Shaping a minibinder for a Flavobacteriaceae protein

The target was a gluconate 2-dehydrogenase subunit 3 family protein from unclassified Flavobacteriaceae, or possibly one domain of it. Its binding site was a largely helical surface with adjoining loops, mixing hydrophobic and charged side chains. All structures and binding outcomes here were computed, and none has been tested experimentally.

Target sequence: MKRRKAIQTITLGVGGFGLLNYCKSSPKAYHILEEKNQKLVALLTEAILPAKSEEFPTPESRMEFILNQIGGNMSEEDFEGYKQGLDTFQGLVERTFLKPYEALDYDIQNYTIQRALGHPGELGYFMRKNRQWSLRHFMTSERYMTEYLNYEFIPNRYLGCVSA

Starting binder, 92 residues: SFLKKVDKIFKKLAKHVMKLAADPDMDLDNFDNEEFLALMMASMVLDKLGVTDPEEREKLKKKLSKRLRKKYKKVFKKIQKIVKKKKKKKNQ

Computed backbone of the complex, before any changes:
Amino acid sequence: MKRRKAIQTITLGVGGFGLLNYCKSSPKAYHILEEKNQKLVALLTEAILPAKSEEFPTPESRMEFILNQIGGNMSEEDFEGYKQGLDTFQGLVERTFLKPYEALDYDIQNYTIQRALGHPGELGYFMRKNRQWSLRHFMTSERYMTEYLNYEFIPNRYLGCVSA
Amino acid sequence: SFLKKVDKIFKKLAKHVMKLAADPDMDLDNFDNEEFLALMMASMVLDKLGVTDPEEREKLKKKLSKRLRKKYKKVFKKIQKIVKKKKKKKNQ
Repeated sequence: MKRRKAIQTITLGVGGFGLLNYCKSSPKAYHILEEKNQKLVALLTEAILPAKSEEFPTPESRMEFILNQIGGNMSEEDFEGYKQGLDTFQGLVERTFLKPYEALDYDIQNYTIQRALGHPGELGYFMRKNRQWSLRHFMTSERYMTEYLNYEFIPNRYLGCVSA
Repeated sequence: SFLKKVDKIFKKLAKHVMKLAADPDMDLDNFDNEEFLALMMASMVLDKLGVTDPEEREKLKKKLSKRLRKKYKKVFKKIQKIVKKKKKKKNQ
């Protein structure tokens, strides 16, 4: 019962959101994330919570879900804060490690995420939104809804991105 | 010769890290954690040496971090002092 209500809520939100995007504007007309920044967000959200799309198929890909959230669910102030947090994160990583995030070792990548999650202001807002959207997207899988409710946590082998 | 290259690269990176430690806008570095600082600097040394294999990097990174902490103990302490000064100024 609770699970069906949550599924209906998610479906209504996604459906209404998608219709608004098609009817009102292309993705360019509202909050638009540049393609290079989409790649960074995809890497960050995969590191936070691997989609494992073959095991946990979802109606949308991770980035489709996130772009729909950005395009229709964010105020202008929230989106500007998100973009400022993204720019800050990129700049701090590149200044600190002398290379972009995608070139870092996995343990260092995970560390930058954990540090950013705890930061105040726009850097923390950016990373916490990435975590929130990763979780919400993963929870749209039917397999998660049936299997995850029977477990308290995901085993380390199941979260292979941490070990690799 | 390998260790001579490591030492040369480390000394250059230590200057870079000291600049970051003093920078009030640097919030991701966590240079007050000596173990992480050593792993980070070992990783950056391996980058300059062109070591790319993930399994080799993990093995060498662990060995180098321990060696760098021992050999350059004064450098790590200096960086941590710089970070502590920065945090005090931020908290006033």

The binder began with H16 and L20, on its first helix, against the target's R95, T96 and L98 region. The following loop reached across target L92, Y111, R115 and H119. The second helix laid M40 and M44 on target F97, and the third offered R57 and K61 to target D105, with K61 also reaching D107. Each step applied one or more replacements to the best design so far, the current lead.

The first step, L39I, was predicted to stabilize binding. In the binder's second helix, L39 had made no steady contact with the target, and isoleucine only grazed target D107. So faint a touch hardly explained the gain, but I39 was carried forward.

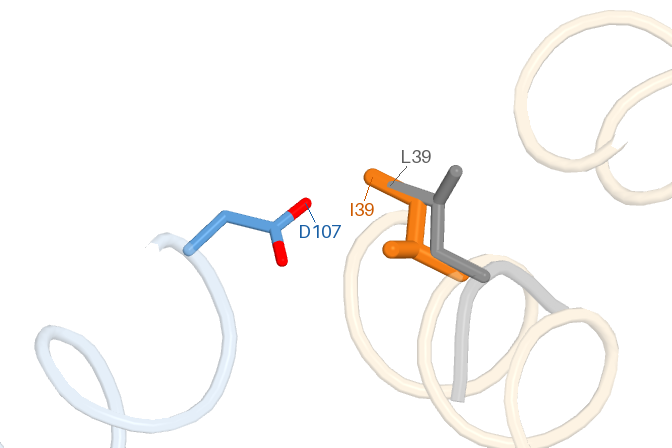
L39I beside target D107, with the old side chain gray, the new one orange and target residues blue, as in all the close-ups. Each close-up shows one of several predicted models, with close polar atoms joined by dashes; the text counts only contacts that most of the models share.

With D27Q/N33Y, the binder was predicted to fall far short of the current lead. In its loop, the backbone of D27 had hydrogen-bonded to target H119, while N33 had brushed target Y111. The variant had no reliable docked position. Losing a charge or adding a bulky ring might have unsettled the loop, but the two could not be separated, and both were dropped.

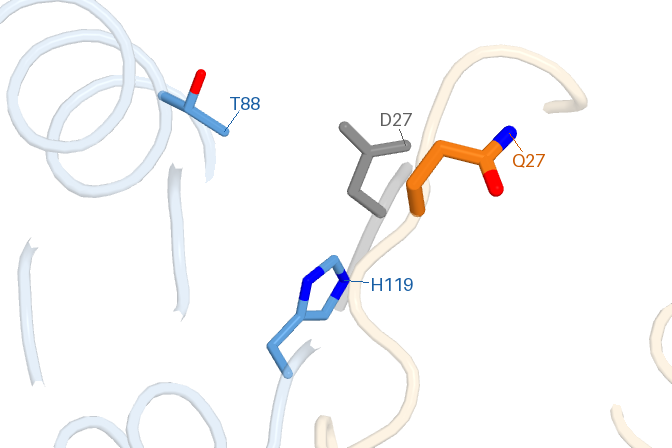
D27Q near target T88 and H119, with the variant laid onto the earlier design's pose.

F76L left predicted binding about where it was. Neither side chain at this third-helix position held a contact with the target, which fitted the indifferent result. The lead kept F76.

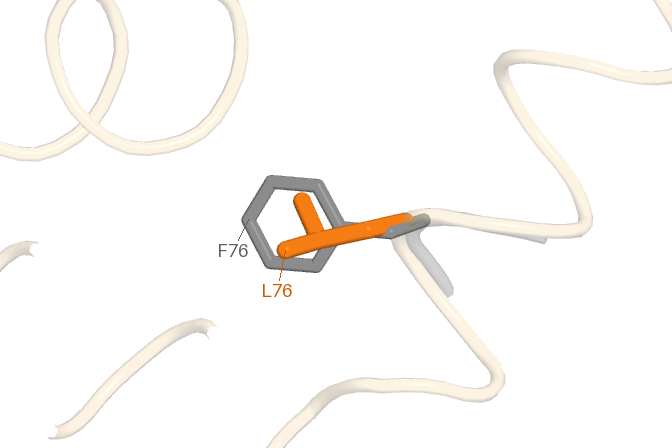
F76L, with no target residue close enough to be drawn.

Swapping in M26I/N30I/K48R/K88A gave a stronger predicted binder. The clearest change was in the loop, where N30 had only skimmed target Y111 and R115. Isoleucine packed against both and reached target F97, plausibly because a branched hydrocarbon suited two aromatic rings and the aliphatic stem of an arginine better than an amide did.

Binder I26 preserved methionine's packing on target L92 and R95, R48 lightly touched target L98, and position 88 stayed out of contact. Binder D27 also gained a hydrogen bond to target H119. No replacement could claim the credit alone, and all four entered the lead.

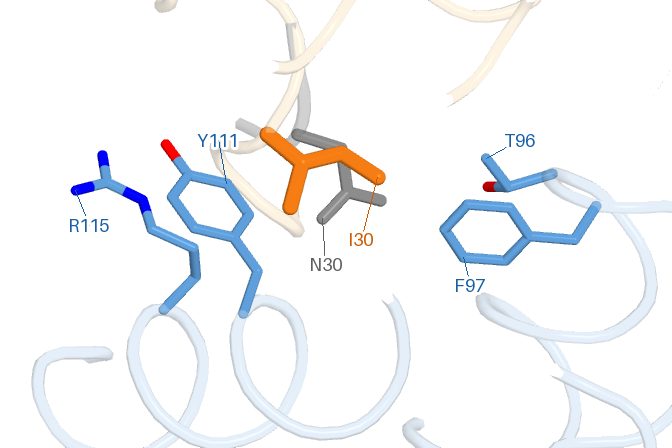
N30I among target T96, F97, Y111 and R115.

D25E/I26L/D29N/R57E was predicted to be strongly destabilizing for binding, and the complex could not be modeled with confidence. In the lead, binder D25 and I26 had lain by target L92 and R95, D29 had formed a salt bridge with target R115, and R57 had formed one with target D105. Neutralizing D29 and turning R57 into an acid facing an acid were both plausible causes. The set was discarded.

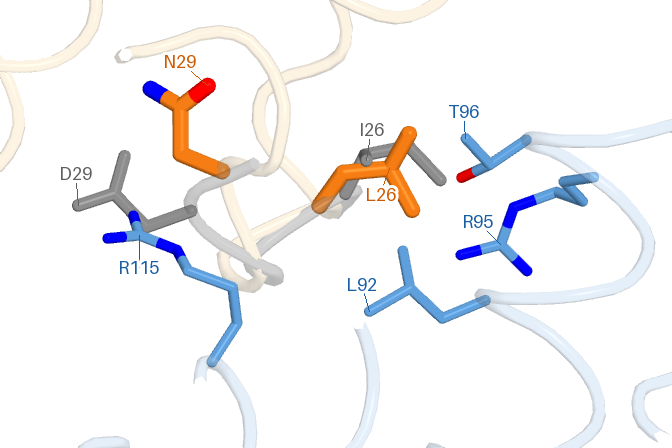
I26L and D29N with target L92, R95, T96 and R115.

The D25E/K84R variant was expected to perform much like the current lead. Aspartate at binder position 25 had only brushed target L92 and R95, whereas the longer glutamate formed a salt bridge with R95. Position 84, in the third helix, made no steady contact either way. The new ion pair brought no evident benefit, perhaps because water competed for it, and the lead was unchanged.

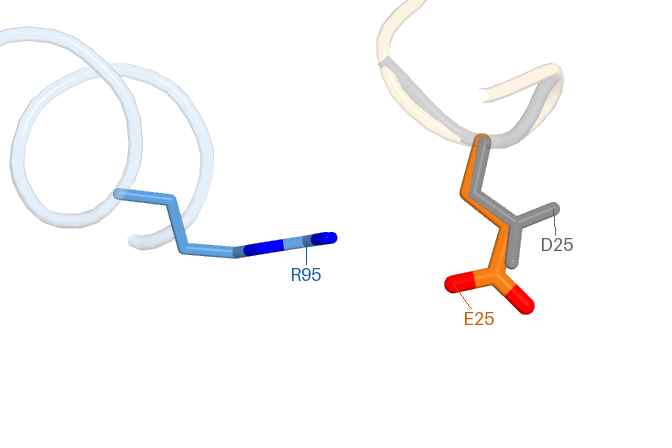
D25E beside target R95.

D25E/D27E/L28A/F31D weakened predicted binding and rearranged the loop's contacts. Binder position 27 left target H119 for a backbone hydrogen bond with target R95, and E25 had no steady partner. L28 had packed on target R115 and A116, but alanine merely grazed L92 and T96. F31 had rested on target T96, while aspartate instead hydrogen-bonded to Y111 and paired with R115.

Binder I26 also lost its packing on target L92, and D29 its backbone bond to target R115. The new polar contacts apparently could not make up for the lost hydrophobic bulk and the shifted loop, so the variant was set aside.

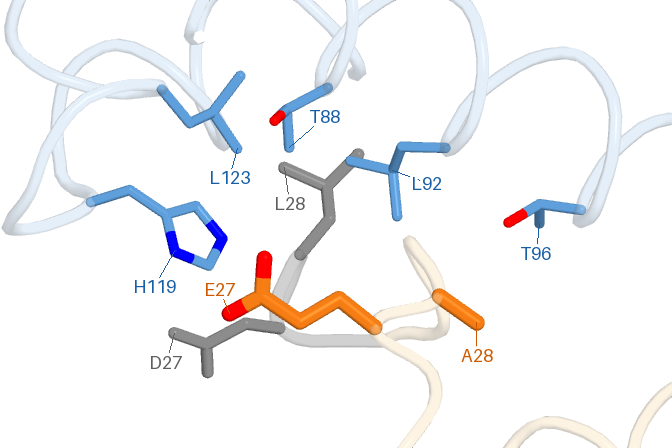
L28A and D27E with target T88, L92, T96, H119 and L123, the old binder laid onto the new pose.

L20A/L68F was predicted to make the binder stronger. In the first helix, L20 had packed on target R95 and T96, and alanine gave that up. Binder D23 lost its salt bridge with target R95 as well, and position 68, in the third helix, had no steady target contact before or after. These contacts did not explain the improvement, though a change in the binder's internal packing might have contributed. Both replacements joined the lead.

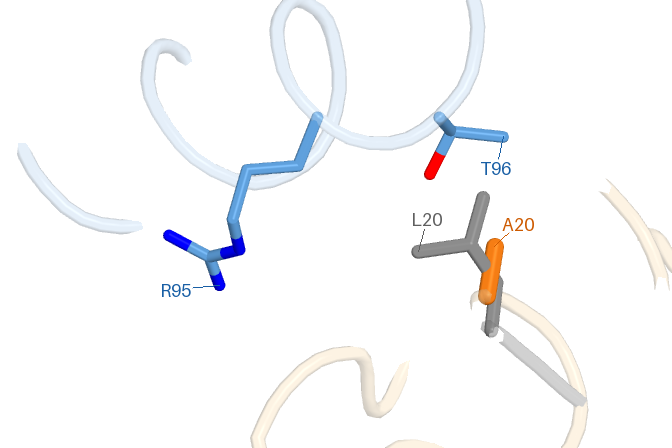
L20A beside target R95 and T96.

D25Q/I26Y/F31I/R57Y was computed to be heavily destabilizing for binding, leaving no dependable pose. Near target L92 and R95, it removed the charge of binder D25 and put a large ring in place of I26. It also shrank F31, which had covered target T96, and removed the charge that R57 offered target D105. Any of these might have mattered, and none was kept.

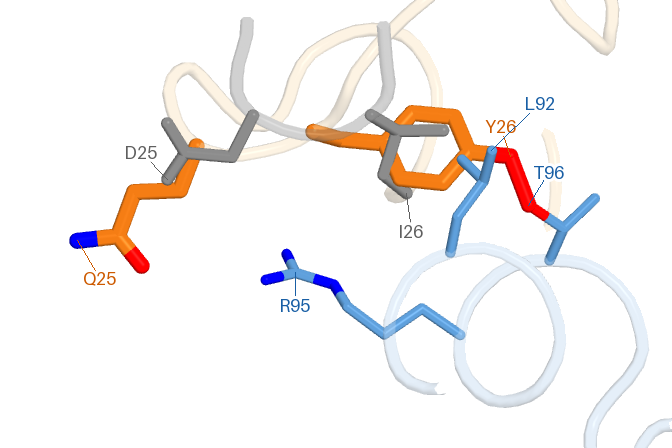
I26Y and D25Q with target L92, R95 and T96.

L28V/D32E/R48M/K61L badly underperformed the current lead in the prediction, and its placement was uncertain. Binder L28, by then packed on target L92 and T112, became shorter, and leucine could not reproduce the salt bridges from K61 to target D105 and D107. These seemed likelier causes than the changes to D32 and R48, which had only skimmed target R115 and L98, respectively. The lead stood.

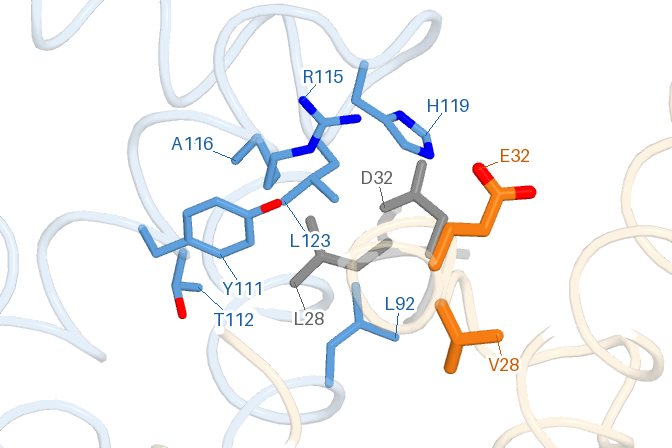
L28V and D32E with target L92, Y111, T112, R115, A116, H119 and L123, the variant laid onto the earlier design's pose.

H16Y/D25A/D29E/N33S sharply weakened modeled binding. Binder H16 had hydrogen-bonded to the backbone of target R95 and T96, and tyrosine kept the R95 bond and the packing on L98 but lost T96. N33, which in this lead packed on and hydrogen-bonded to target Y111, became a serine that hardly reached it. A25 and E29 retained their predecessors' contacts, and binder I30 gained packing on target T96. The lost hydrogen bonds were therefore the likeliest explanation, and the variant was rejected.

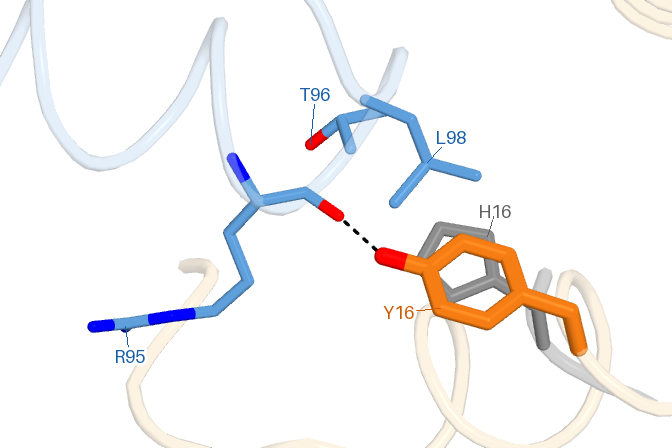
H16Y against target R95, T96 and L98.

Swapping in D25A/I30W/R57F/K61N produced a far weaker predicted binder with no trustworthy pose. Binder D25 had been peripheral, but tryptophan may have been too large for the space I30 filled among target F97, Y111 and R115. The variant also removed both positive charges that had paired with the target's D105 and D107 patch. It was not carried forward.

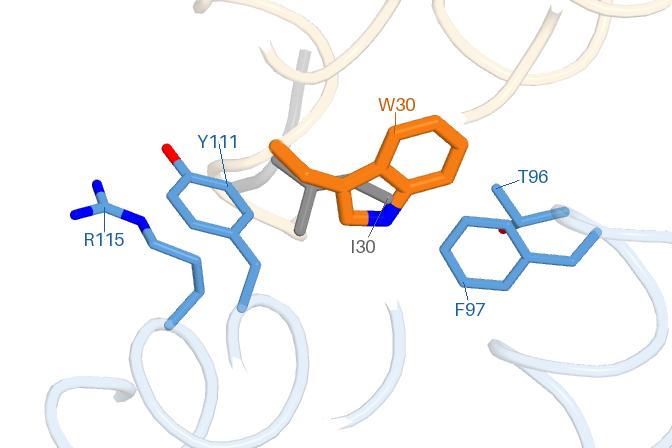
I30W with target T96, F97, Y111 and R115, the variant laid onto the earlier design's pose.

R48Q was roughly neutral for predicted binding. This second-helix arginine had just touched target L98, and glutamine made no steady contact. R48 stayed, although it appeared to have contributed little to the earlier gain it had accompanied.

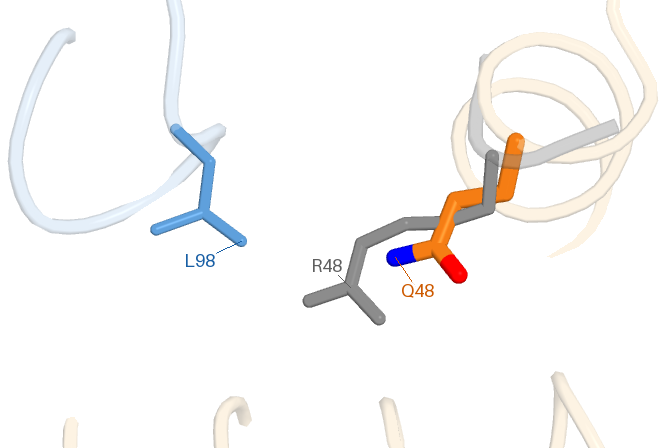
R48Q near target L98.

The H16R/I26N/I30A/R57K variant was predicted to trail the current lead by a wide margin. Binder R16 still packed on target L98 but lacked histidine's bonds to the target backbone. N26 kept target L92 and traded packing on R95 for a hydrogen bond to T96. A30 retained target Y111 but lost F97 and R115, while K57 preserved the salt bridge to target D105.

Elsewhere, binder D29 lost its salt bridge to target R115, N33 came off target Y111, and K87 approached the like-charged R115. New contacts from binder D23 and L28 evidently did not compensate for what looked like a loosened loop. The lead was retained.

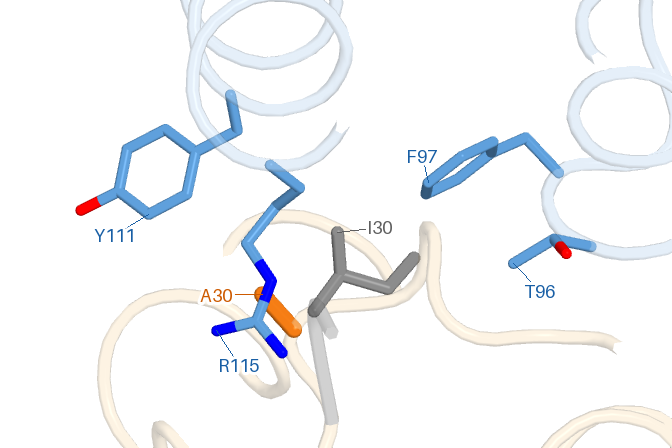
I30A with target T96, F97, Y111 and R115.

I30N/N33I greatly weakened predicted binding. Back as asparagine, binder position 30 packed only on target Y111, while isoleucine at 33 lost the hold on that tyrosine altogether. Binder D29 lost its salt bridge with target R115, and M44 its packing on target F97. The loop had the same composition as before, suggesting that it mattered where the hydrophobic and polar groups sat. The exchange was dropped.

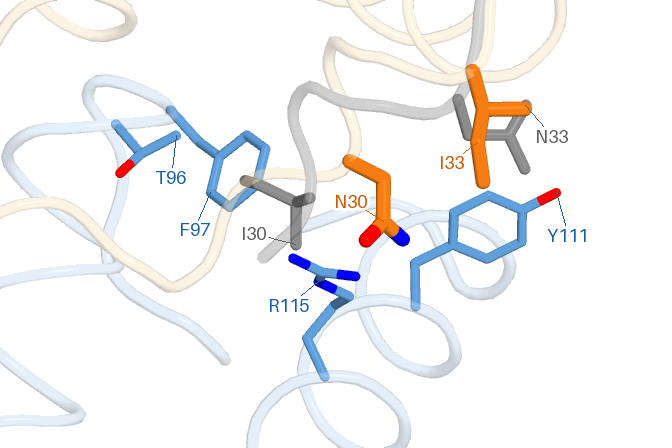
I30N and N33I with target T96, F97, Y111 and R115.

F31H/D32L/M44L/K61R was predicted to leave a much weaker binder, without a convincing docked arrangement. It put a more polar ring where binder F31 had met target T96, and a branched side chain where flexible M44 had fitted against target F97 and L98. It also removed the charge of D32 near target R115 and reshaped the one facing target D105 and D107. The cause could not be isolated, and the lead stayed.

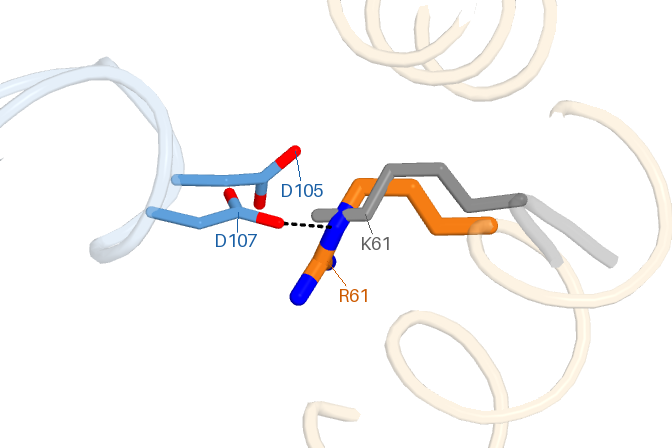
K61R beside target D105 and D107.

D32A/N33Q/F36Y/M40K was computed to destabilize binding severely, and again no pose was reliable. Binder F36 had packed on target F97, I108 and Y111, and M40 on F97. Adding a hydroxyl and a charge to this hydrophobic cluster was probably costly, although lengthening N33 or trimming D32 could also have disturbed the loop. These replacements were discarded.

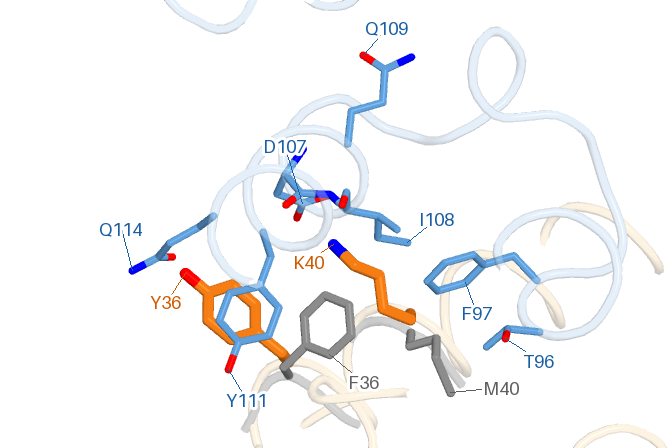
F36Y and M40K with target T96, F97, D107, I108, Q109, Y111 and Q114, the variant laid onto the earlier design's pose.

The best design overall carried L20A/M26I/N30I/L39I/K48R/L68F/K88A. It was predicted to bind far better than the starting design, and its interface was modeled with confidence.

Final binder: SFLKKVDKIFKKLAKHVMKAAADPDIDLDIFDNEEFLAIMMASMVLDRLGVTDPEEREKLKKKLSKRFRKKYKKVFKKIQKIVKKKKAKKNQ

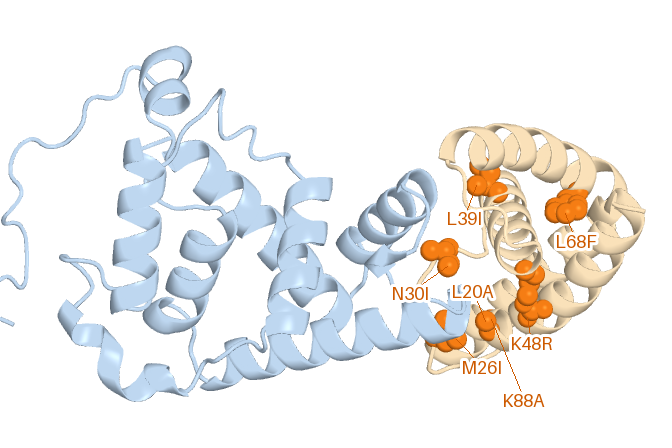
The whole final complex, with the target pale blue, the binder pale orange and side chains that differ from the start as orange spheres.

For this target, the predictions favored hydrophobic cover over F97, L98, I108 and Y111, supplied collectively by binder I30, F36, M40 and M44. Binder I26, L28 and F31 extended that cover to target L92, T96 and T112. Around it, the favored design placed compact hydrogen-bonding residues: H16 at the backbone of target R95 and T96, D27 at H119, N33 at Y111 and S43 at D105. Its charges were mostly complementary, with binder D29 facing target R115, D47 facing K99, and R57 and K61 facing the acidic D105 and D107 patch.

The predictions disfavored variants that shrank the loop's hydrophobic residues, crowded positions 26 or 30 with large rings, added polarity near target F97, or stripped the positive charges facing D105 and D107. Because those replacements came in groups, each individual preference remained an inference. Binder positions 25, 48, 76 and 84 tolerated the modest replacements made in the neutral steps, and an extra salt bridge was no guarantee of better predicted binding.